# Swaps at the interface of a glutaredoxin minibinder

The target was a glutaredoxin from Pseudomonadota.

Target sequence: MSRSVLDQSCIHPSAVSSVGGGYQETLNEVQQALAENSIVVVGMAQNPFCRKARQQLQKSGHSFCDLSYGSYFSQWHRRLAIKLWSGWPSLPMVFVNGVLIGGANELQALASSGELDTLLSDKK

Starting minibinder: GLSFEELLERVRRVMRRFARELKKEGVELDEPIIEMLAEELASEIAYNPSYSVKEIMKDFFFGVADDLGLDREKTKKVEKGFFNLR

A model of the two together, with the target as the first chain:
Amino acid sequence: MSRSVLDQSCIHPSAVSSVGGGYQETLNEVQQALAENSIVVVGMAQNPFCRKARQQLQKSGHSFCDLSYGSYFSQWHRRLAIKLWSGWPSLPMVFVNGVLIGGANELQALASSGELDTLLSDKK
Amino acid sequence: GLSFEELLERVRRVMRRFARELKKEGVELDEPIIEMLAEELASEIAYNPSYSVKEIMKDFFFGVADDLGLDREKTKKVEKGFFNLR
Repeated sequence: MSRSVLDQSCIHPSAVSSVGGGYQETLNEVQQALAENSIVVVGMAQNPFCRKARQQLQKSGHSFCDLSYGSYFSQWHRRLAIKLWSGWPSLPMVFVNGVLIGGANELQALASSGELDTLLSDKK
Repeated sequence: GLSFEELLERVRRVMRRFARELKKEGVELDEPIIEMLAEELASEIAYNPSYSVKEIMKDFFFGVADDLGLDREKTKKVEKGFFNLR
């Protein structure tokens, strides 16, 4: 069973604009990056796990799109909207060929097993 | 281990102490911001189990202090209060 999402029929029209946290332009940016890049990292400044994900990809020589949305006191509403959209509750979010693989730990595991290279050999 | 709710409650206590120490140094955080920081720290701990809680709290503290622009003297005073929870 996929994650629980409140059914649209259970949302009063007056609440619809607030559901998902807004920031449709930011979500469009992320989706555009997914369409244009084999690897996308969505993260923020100061977060050590966002830094680790970036460093892992840089070390491996893979090109990636780095979308960084603020730091602890800025743009947190945008980060919330992205979390609500993807369902991944932490940063970073790492996407390979448009597929969310998880965060820094999941990226490291895929890279260590060789599976990252396998995924990158497939078309989106 | 601890449930996320139990972790978050412990982190909330830490963040309220942090906010109190910041206030002594002239930096006042409102309640929604304190809650946001607590949720962020709890998430960093919960989703990175291969790292010690102490390491994560240290990186978090200095990241937040840097974002606030705290000078070296204020950072040292707030650090002592943040980590002196016994």

All structures and outcomes described here were computed, and none was measured by experiment.

1. The first design combined S43D, E44P and V64W. In the starting baseline, binder Ser43 hydrogen-bonded to target Ser90 and the Pro89 backbone, binder Glu44 to target Asn47 and Tyr72, and binder Val64 lay against target Tyr72 and Phe73. The change was predicted to hurt binding. No reliable pose emerged; proline may have disrupted the binder's second helix, though no swap was isolated.

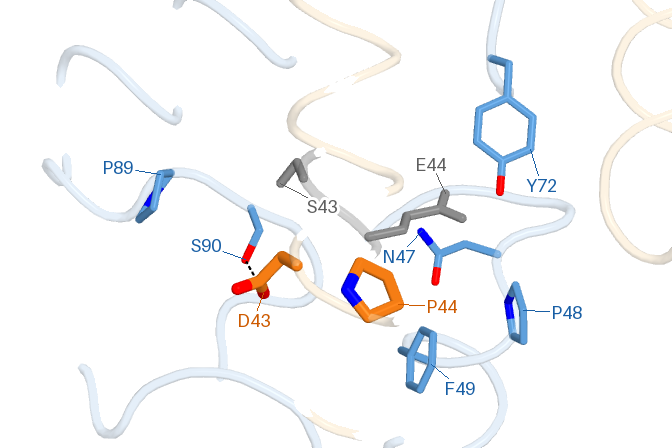
E44P and S43D near target Asn47, Tyr72, Pro89 and Ser90, with old side chains gray, new ones orange and target residues blue. Dashes in these pictures mark polar contacts in a single prediction; the text follows the consensus of the predictions, so the two can differ.

2. G63T and V64M altered the third helix, where Gly63 grazed target Gln46 and Tyr72 and Val64 met target Tyr72 and Phe73. If the binder took both swaps, the complex was expected to form less readily. Its placement was uncertain, but both designs that enlarged binder Val64 had fallen behind, suggesting limited room there.

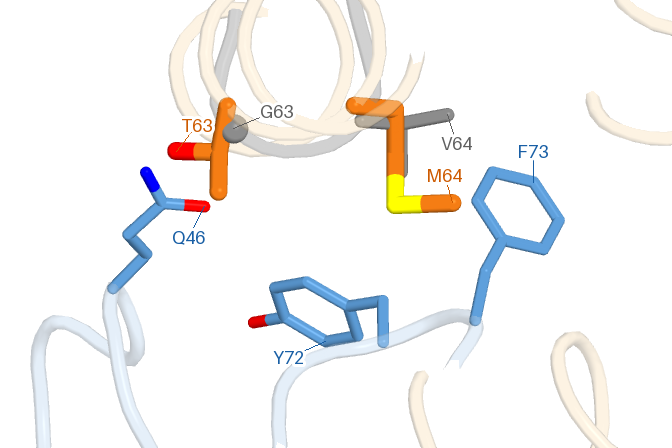
V64M and G63T beside target Gln46, Tyr72 and Phe73.

3. Y51I and L68K replaced a loop tyrosine, which contacted target Phe49 and hydrogen-bonded to target Lys52, and a leucine resting on target Phe73. By prediction, this variant probably bound less strongly. Its geometry was unresolved; losing a ring and putting charge beside a phenylalanine could each have weakened nonpolar packing.

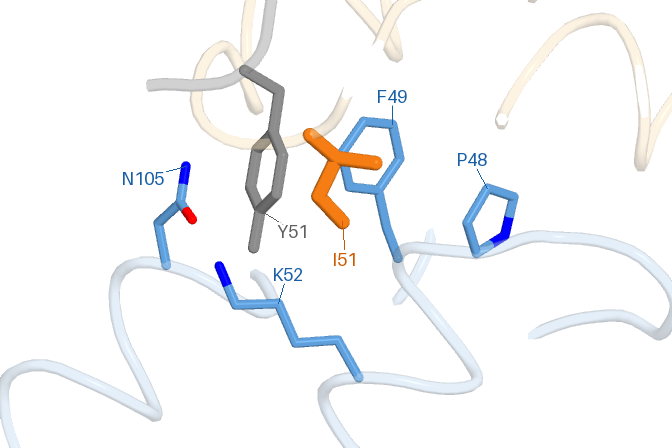
Y51I beside target Phe49 and Lys52.

4. M36E and L37F changed the second helix, where Met36 leaned on target Trp76 and Leu37 on target Tyr72 and Phe73. As long as both were included, the binder was predicted to underperform the baseline. Without a dependable model, charge against the tryptophan and crowding among the rings remained only possibilities.

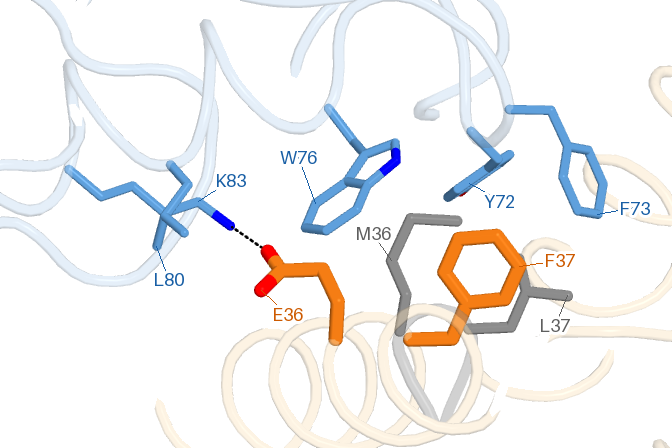
L37F and M36E near target Tyr72, Phe73 and Trp76.

5. Y47H and Y51F exchanged two binder tyrosines. Tyr47 covered target Pro89 and Ser90, its backbone hydrogen-bonding to target Asn105, while Tyr51 met target Phe49 and Lys52. The sequence containing both was computed to bind more loosely. It could not be placed confidently; a smaller ring at 47 or the missing hydroxyl at 51 may have mattered.

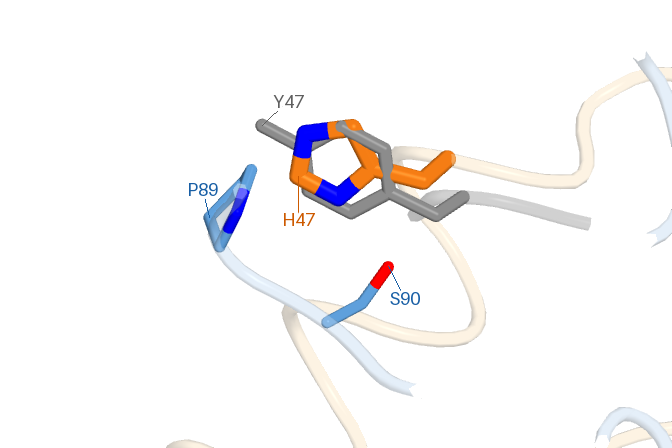
Y47H beside target Pro89 and Ser90.

6. Next came I33T, G63D and D67E. On the binder, Ile33 touched target Phe73, Gly63 hardly reached the target, and Asp67 hydrogen-bonded to target Gln46, Ser71 and the Tyr72 backbone. Probably, the model indicated, these swaps left the binder binding more tightly, and they entered the baseline. The new Asp63 lay against target Gln46 and Tyr72 and formed a salt bridge with target Arg51. Binder Thr33 still touched target Phe73, and Glu67 kept the bonds to target Ser71 and Tyr72. Binder positions 66 and 67 lost their bonds to target Gln46, while binder Glu40 gained a salt bridge to target Arg79. Filling the space above a glycine with an acid facing an arginine was a plausible source of the gain, though not tested alone.

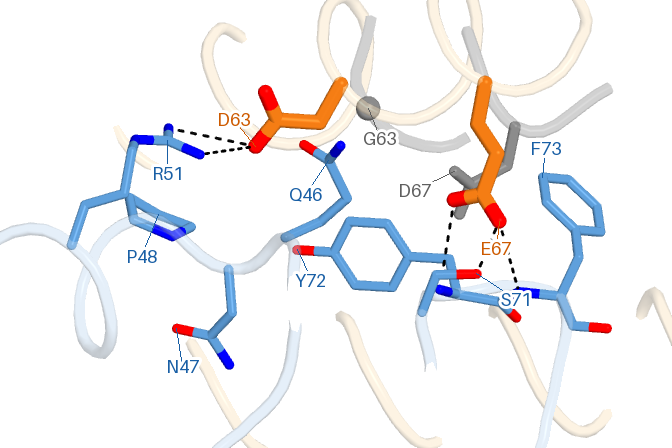
D67E and G63D among target Gln46, Arg51, Ser71 and Tyr72.

7. M36N and D59E replaced the methionine on target Trp76 and a third-helix aspartate on target Pro48. The change was predicted to help binding, and both swaps were carried forward. Both contacts persisted, and binder Glu59 added a salt bridge to target Arg51. Its extra methylene likely supplied the reach, letting acids one helical turn apart share that arginine.

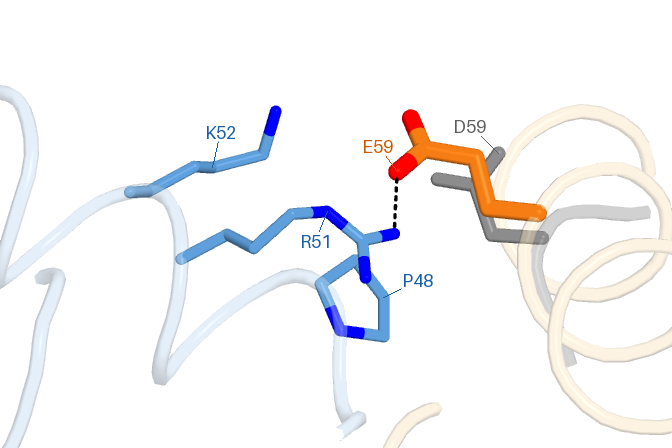
D59E beside target Pro48, Arg51 and Lys52.

8. L29W and D63Q altered a loop leucine that brushed target Phe73 and the aspartate paired with target Arg51. If the binder underwent both, the complex was expected to form far less readily. Binder Trp29 reached target Phe73, and Gln63 stayed against target Gln46 and Tyr72, but its salt bridge vanished. The lost charge seemed the likeliest cause, although the bulky tryptophan could have contributed.

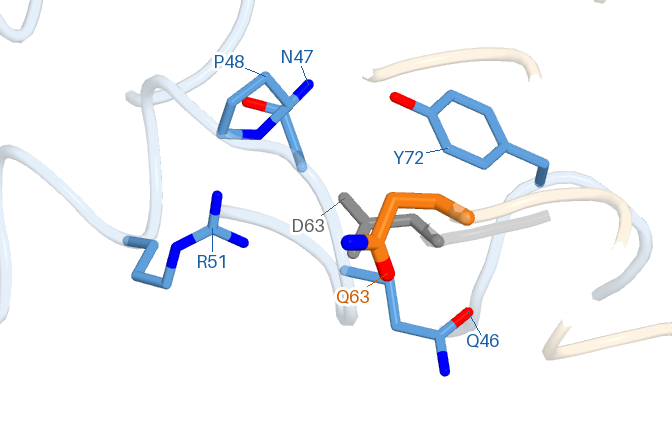
D63Q near target Gln46, Arg51 and Tyr72.

9. N36D and E59L changed the asparagine on target Trp76 and the glutamate engaging target Pro48 and Arg51. The variant probably bound less strongly, according to the calculation. Both new side chains kept their packing, but leucine could not pair with the arginine. That loss may have outweighed gains elsewhere, including a salt bridge from binder Glu40 to target Lys83.

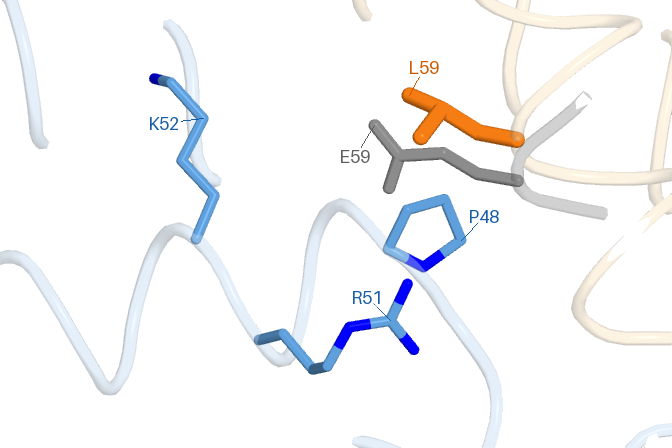
E59L beside target Pro48 and Arg51.

10. E67H and L68E replaced neighbours lying against target Phe73; binder Glu67 also hydrogen-bonded to target Ser71 and the Tyr72 backbone. With these included, the binder was predicted to fall far below the baseline. No trustworthy pose resulted. Histidine may have poorly mimicked the carboxylate, and glutamate was an unlikely substitute for leucine against a ring.

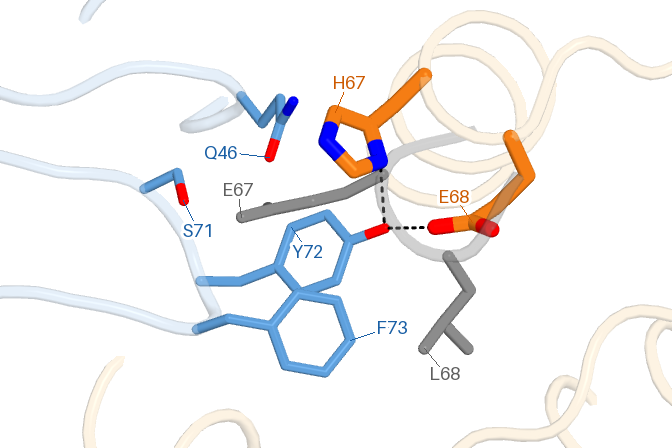
E67H and L68E near target Ser71, Tyr72 and Phe73.

11. E40T and Y47W followed. Binder Glu40 touched target Tyr72 and paired with target Arg79, while binder Tyr47 covered target Pro89 and Ser90. The sequence containing them bound more loosely in the model. The packing survived, but the salt bridge and position 47's backbone bond to target Asn105 did not. Removing an acid near basic target residues, or enlarging the ring, might have been responsible.

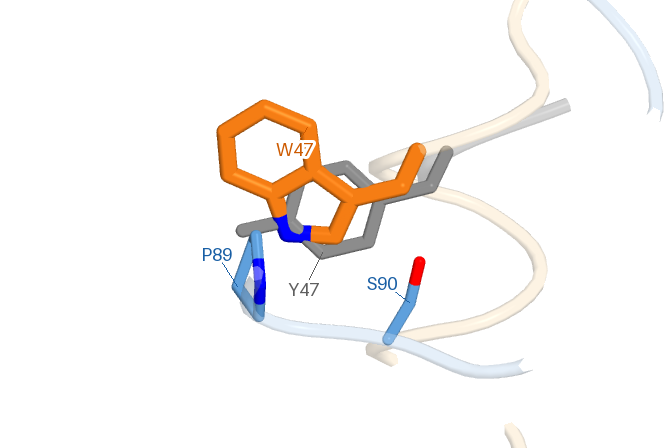
Y47W beside target Pro89 and Ser90.

12. E44K and F60W changed the glutamate hydrogen-bonded to target Asn47 and Tyr72 and a phenylalanine against that same tyrosine. Probably, by prediction, they left the binder binding less tightly. Binder Lys44 still contacted target Phe49 and bonded to target Tyr72 but lost target Asn47; binder Trp60 stayed on the tyrosine. Contacts shifted elsewhere too, suggesting that reversed charge or added bulk had reseated the binder.

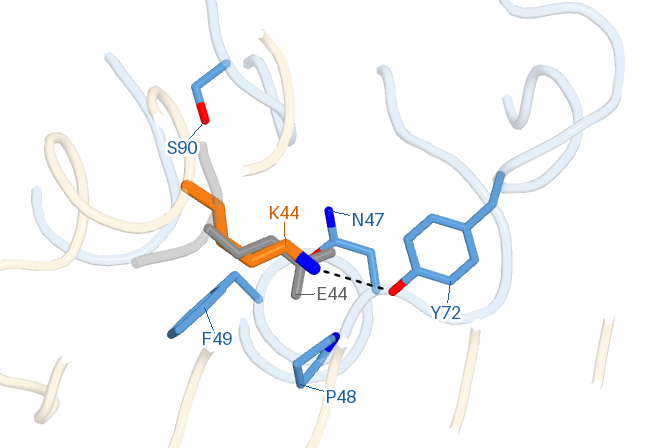
E44K among target Asn47, Phe49 and Tyr72.

13. E44F and S50Q replaced that same glutamate and a loop serine that skimmed target Asn105. The change was predicted to hurt binding severely. Binder Phe44 contacted target Asn47, Pro48, Phe49 and Tyr72, without hydrogen bonds. Binder Gln50 reached target Asn105, but binder Asn48 lost its bond to that residue. A rigid ring may have fitted poorly, though the contacts did not explain so large a drop.

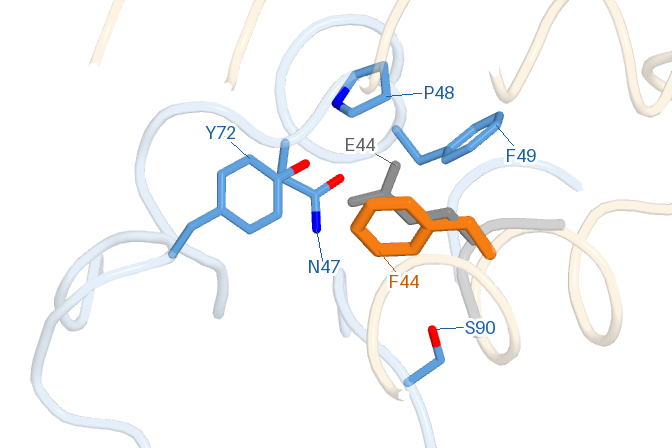
E44F among target Asn47, Pro48, Phe49 and Tyr72.

14. E40M and L68H exchanged the acid paired with target Arg79 and the leucine on target Phe73. If the binder carried both, its complex was expected to form much less readily. The pose was uncertain. Every polar replacement of binder Leu68 had now accompanied a decline, consistent with a need for nonpolar packing there.

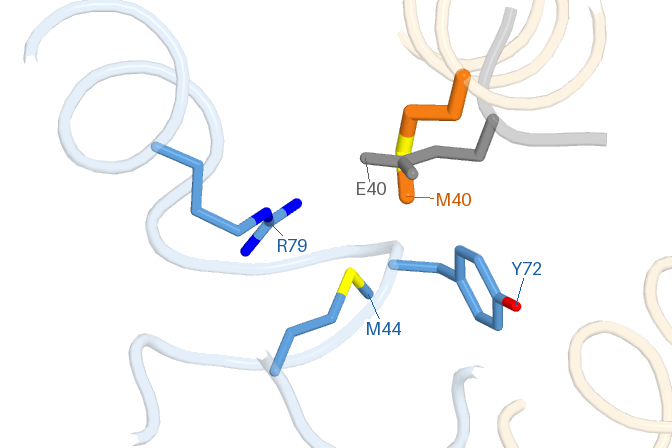
E40M near target Met44, Tyr72 and Arg79.

15. T33Q and E40D altered the threonine touching target Phe73 and Trp76 and the glutamate meeting target Tyr72 and Arg79. This variant probably bound more strongly, the model suggested, and it became the baseline. Binder Gln33 kept target Phe73, while Asp40 stayed on target Tyr72 and traded its salt bridge for a hydrogen bond to target Trp76. Binder Leu29 and Glu39 gained packing against target Phe73 and Trp76 respectively, and binder Glu67 bonded to the target's Phe73 backbone. The salt bridge thus appeared dispensable; the shorter acid perhaps allowed a closer fit against the aromatic patch.

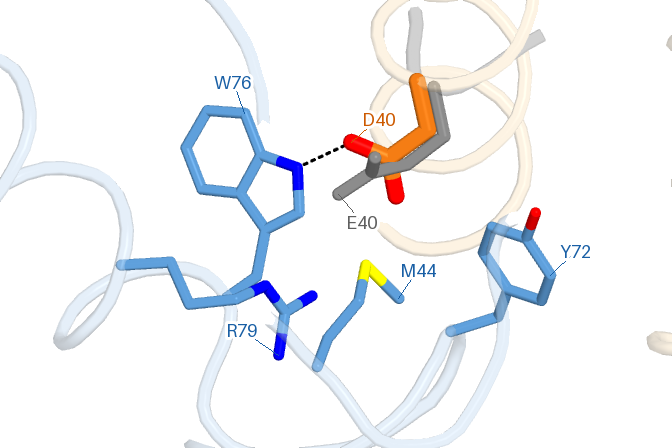
E40D near target Tyr72, Trp76 and Arg79.

16. E44M and F60M replaced the glutamate bonded to target Asn47 and Tyr72 and the phenylalanine against target Tyr72. With both included, the binder was predicted to track the baseline closely, and neither was kept. Binder Met44 lay on target Pro48 and Phe49, and Met60 on target Tyr72. Flexible nonpolar packing may have compensated for the missing hydrogen bonds.

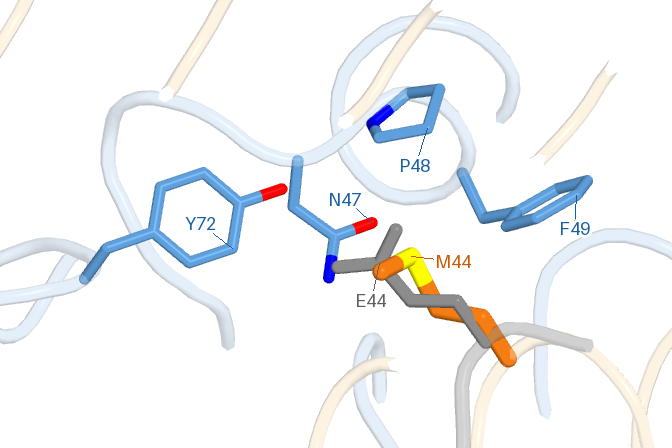
E44M among target Asn47, Pro48, Phe49 and Tyr72.

17. E44V and E67N changed two binder acids: Glu44, bonded to target Asn47 and Tyr72, and Glu67, bonded to target Ser71 and the backbone of target Tyr72 and Phe73. The sequence containing them was computed to bind far more loosely. No convincing arrangement emerged. Branched valine may have suited the helix poorly, and neutral asparagine may have held the target backbone less well.

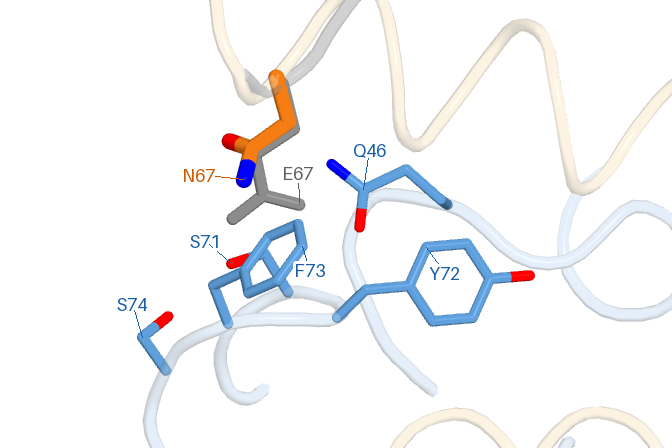
E67N, laid onto the earlier design's pose, near target Ser71, Tyr72 and Phe73.

18. N48W and D63S replaced a loop asparagine, which touched target Phe49 and hydrogen-bonded to target Asn105, and the aspartate paired with target Arg51. Probably, the prediction ran, they left the binder binding far less tightly. The new contacts could not be established, but both designs removing binder Asp63 had dropped steeply, again pointing to its charge.

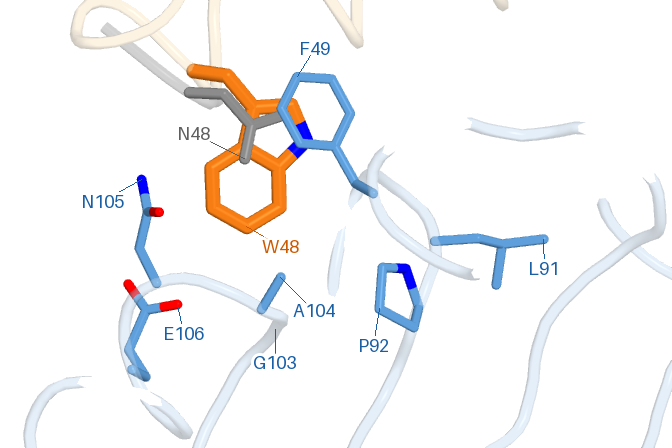
N48W near target Phe49, Pro92 and Asn105.

19. S43T, Y51Q and E67H came together. On the binder, Ser43 now only grazed target Pro89 and Ser90, Tyr51 rested on target Phe49 and Lys52, and Glu67 held the target loop from Ser71 to Phe73. The change was predicted to hurt binding greatly, and gave no reliable pose. Every design lacking an acid at binder position 67 had fared this way, although always alongside other swaps.

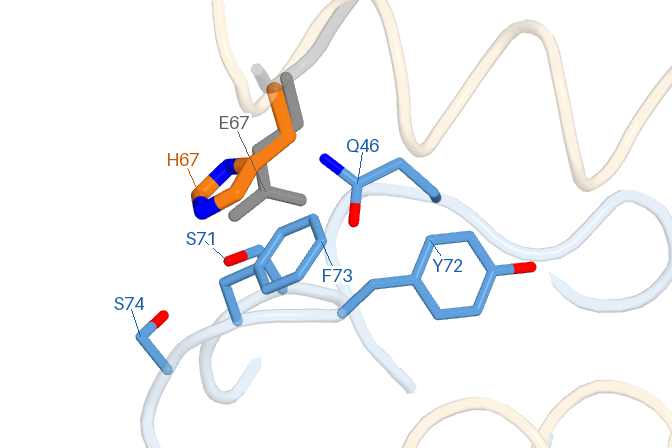
E67H, superimposed on the earlier design's pose, near target Ser71, Tyr72 and Phe73.

The best overall was design 15, predicted to bind far better than the start through a confidently modelled interface. Relative to the start it carried I33Q, M36N, E40D, D59E, G63D and D67E.

Final sequence: GLSFEELLERVRRVMRRFARELKKEGVELDEPQIENLAEDLASEIAYNPSYSVKEIMKEFFFDVADELGLDREKTKKVEKGFFNLR

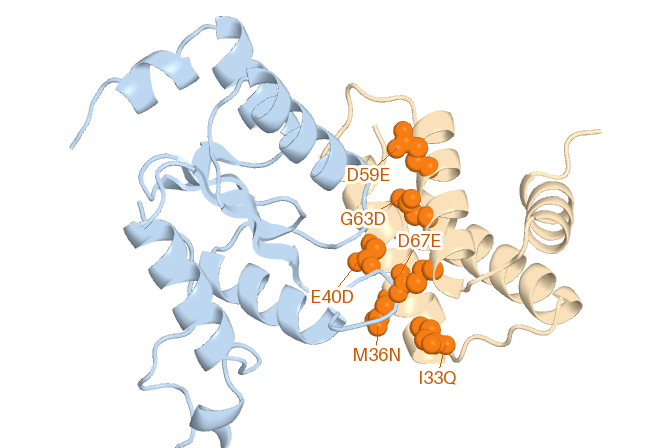
The final complex, with the target pale blue, the binder pale orange and side chains that differ from the start as orange spheres.

The predictions favored a binder that combined well-placed acids with nonpolar cover for the target's aromatic rings. On the third helix, that meant Glu59 and Asp63 facing target Arg51, and Glu67 hydrogen-bonding to the target loop from Ser71 to Phe73. Binder Leu37, Phe60, Val64 and Leu68 covered the patch formed by target Tyr72 and Phe73, while polar Gln33, Asn36 and Asp40 on the binder suited its edge toward target Trp76. Binder Tyr47 lay on target Pro89 and Ser90, and binder Asn48, Tyr51 and Ile56 surrounded target Phe49. Binder position 44 accommodated glutamate or, alongside F60M, methionine.

The predictions disfavored designs that removed the acids at binder positions 40, 59, 63 or 67, enlarged Val64, made Leu68 polar, replaced Tyr47 or Tyr51, or put proline, lysine, phenylalanine or valine at 44. Because swaps always came in groups, each preference at a single position remained an inference.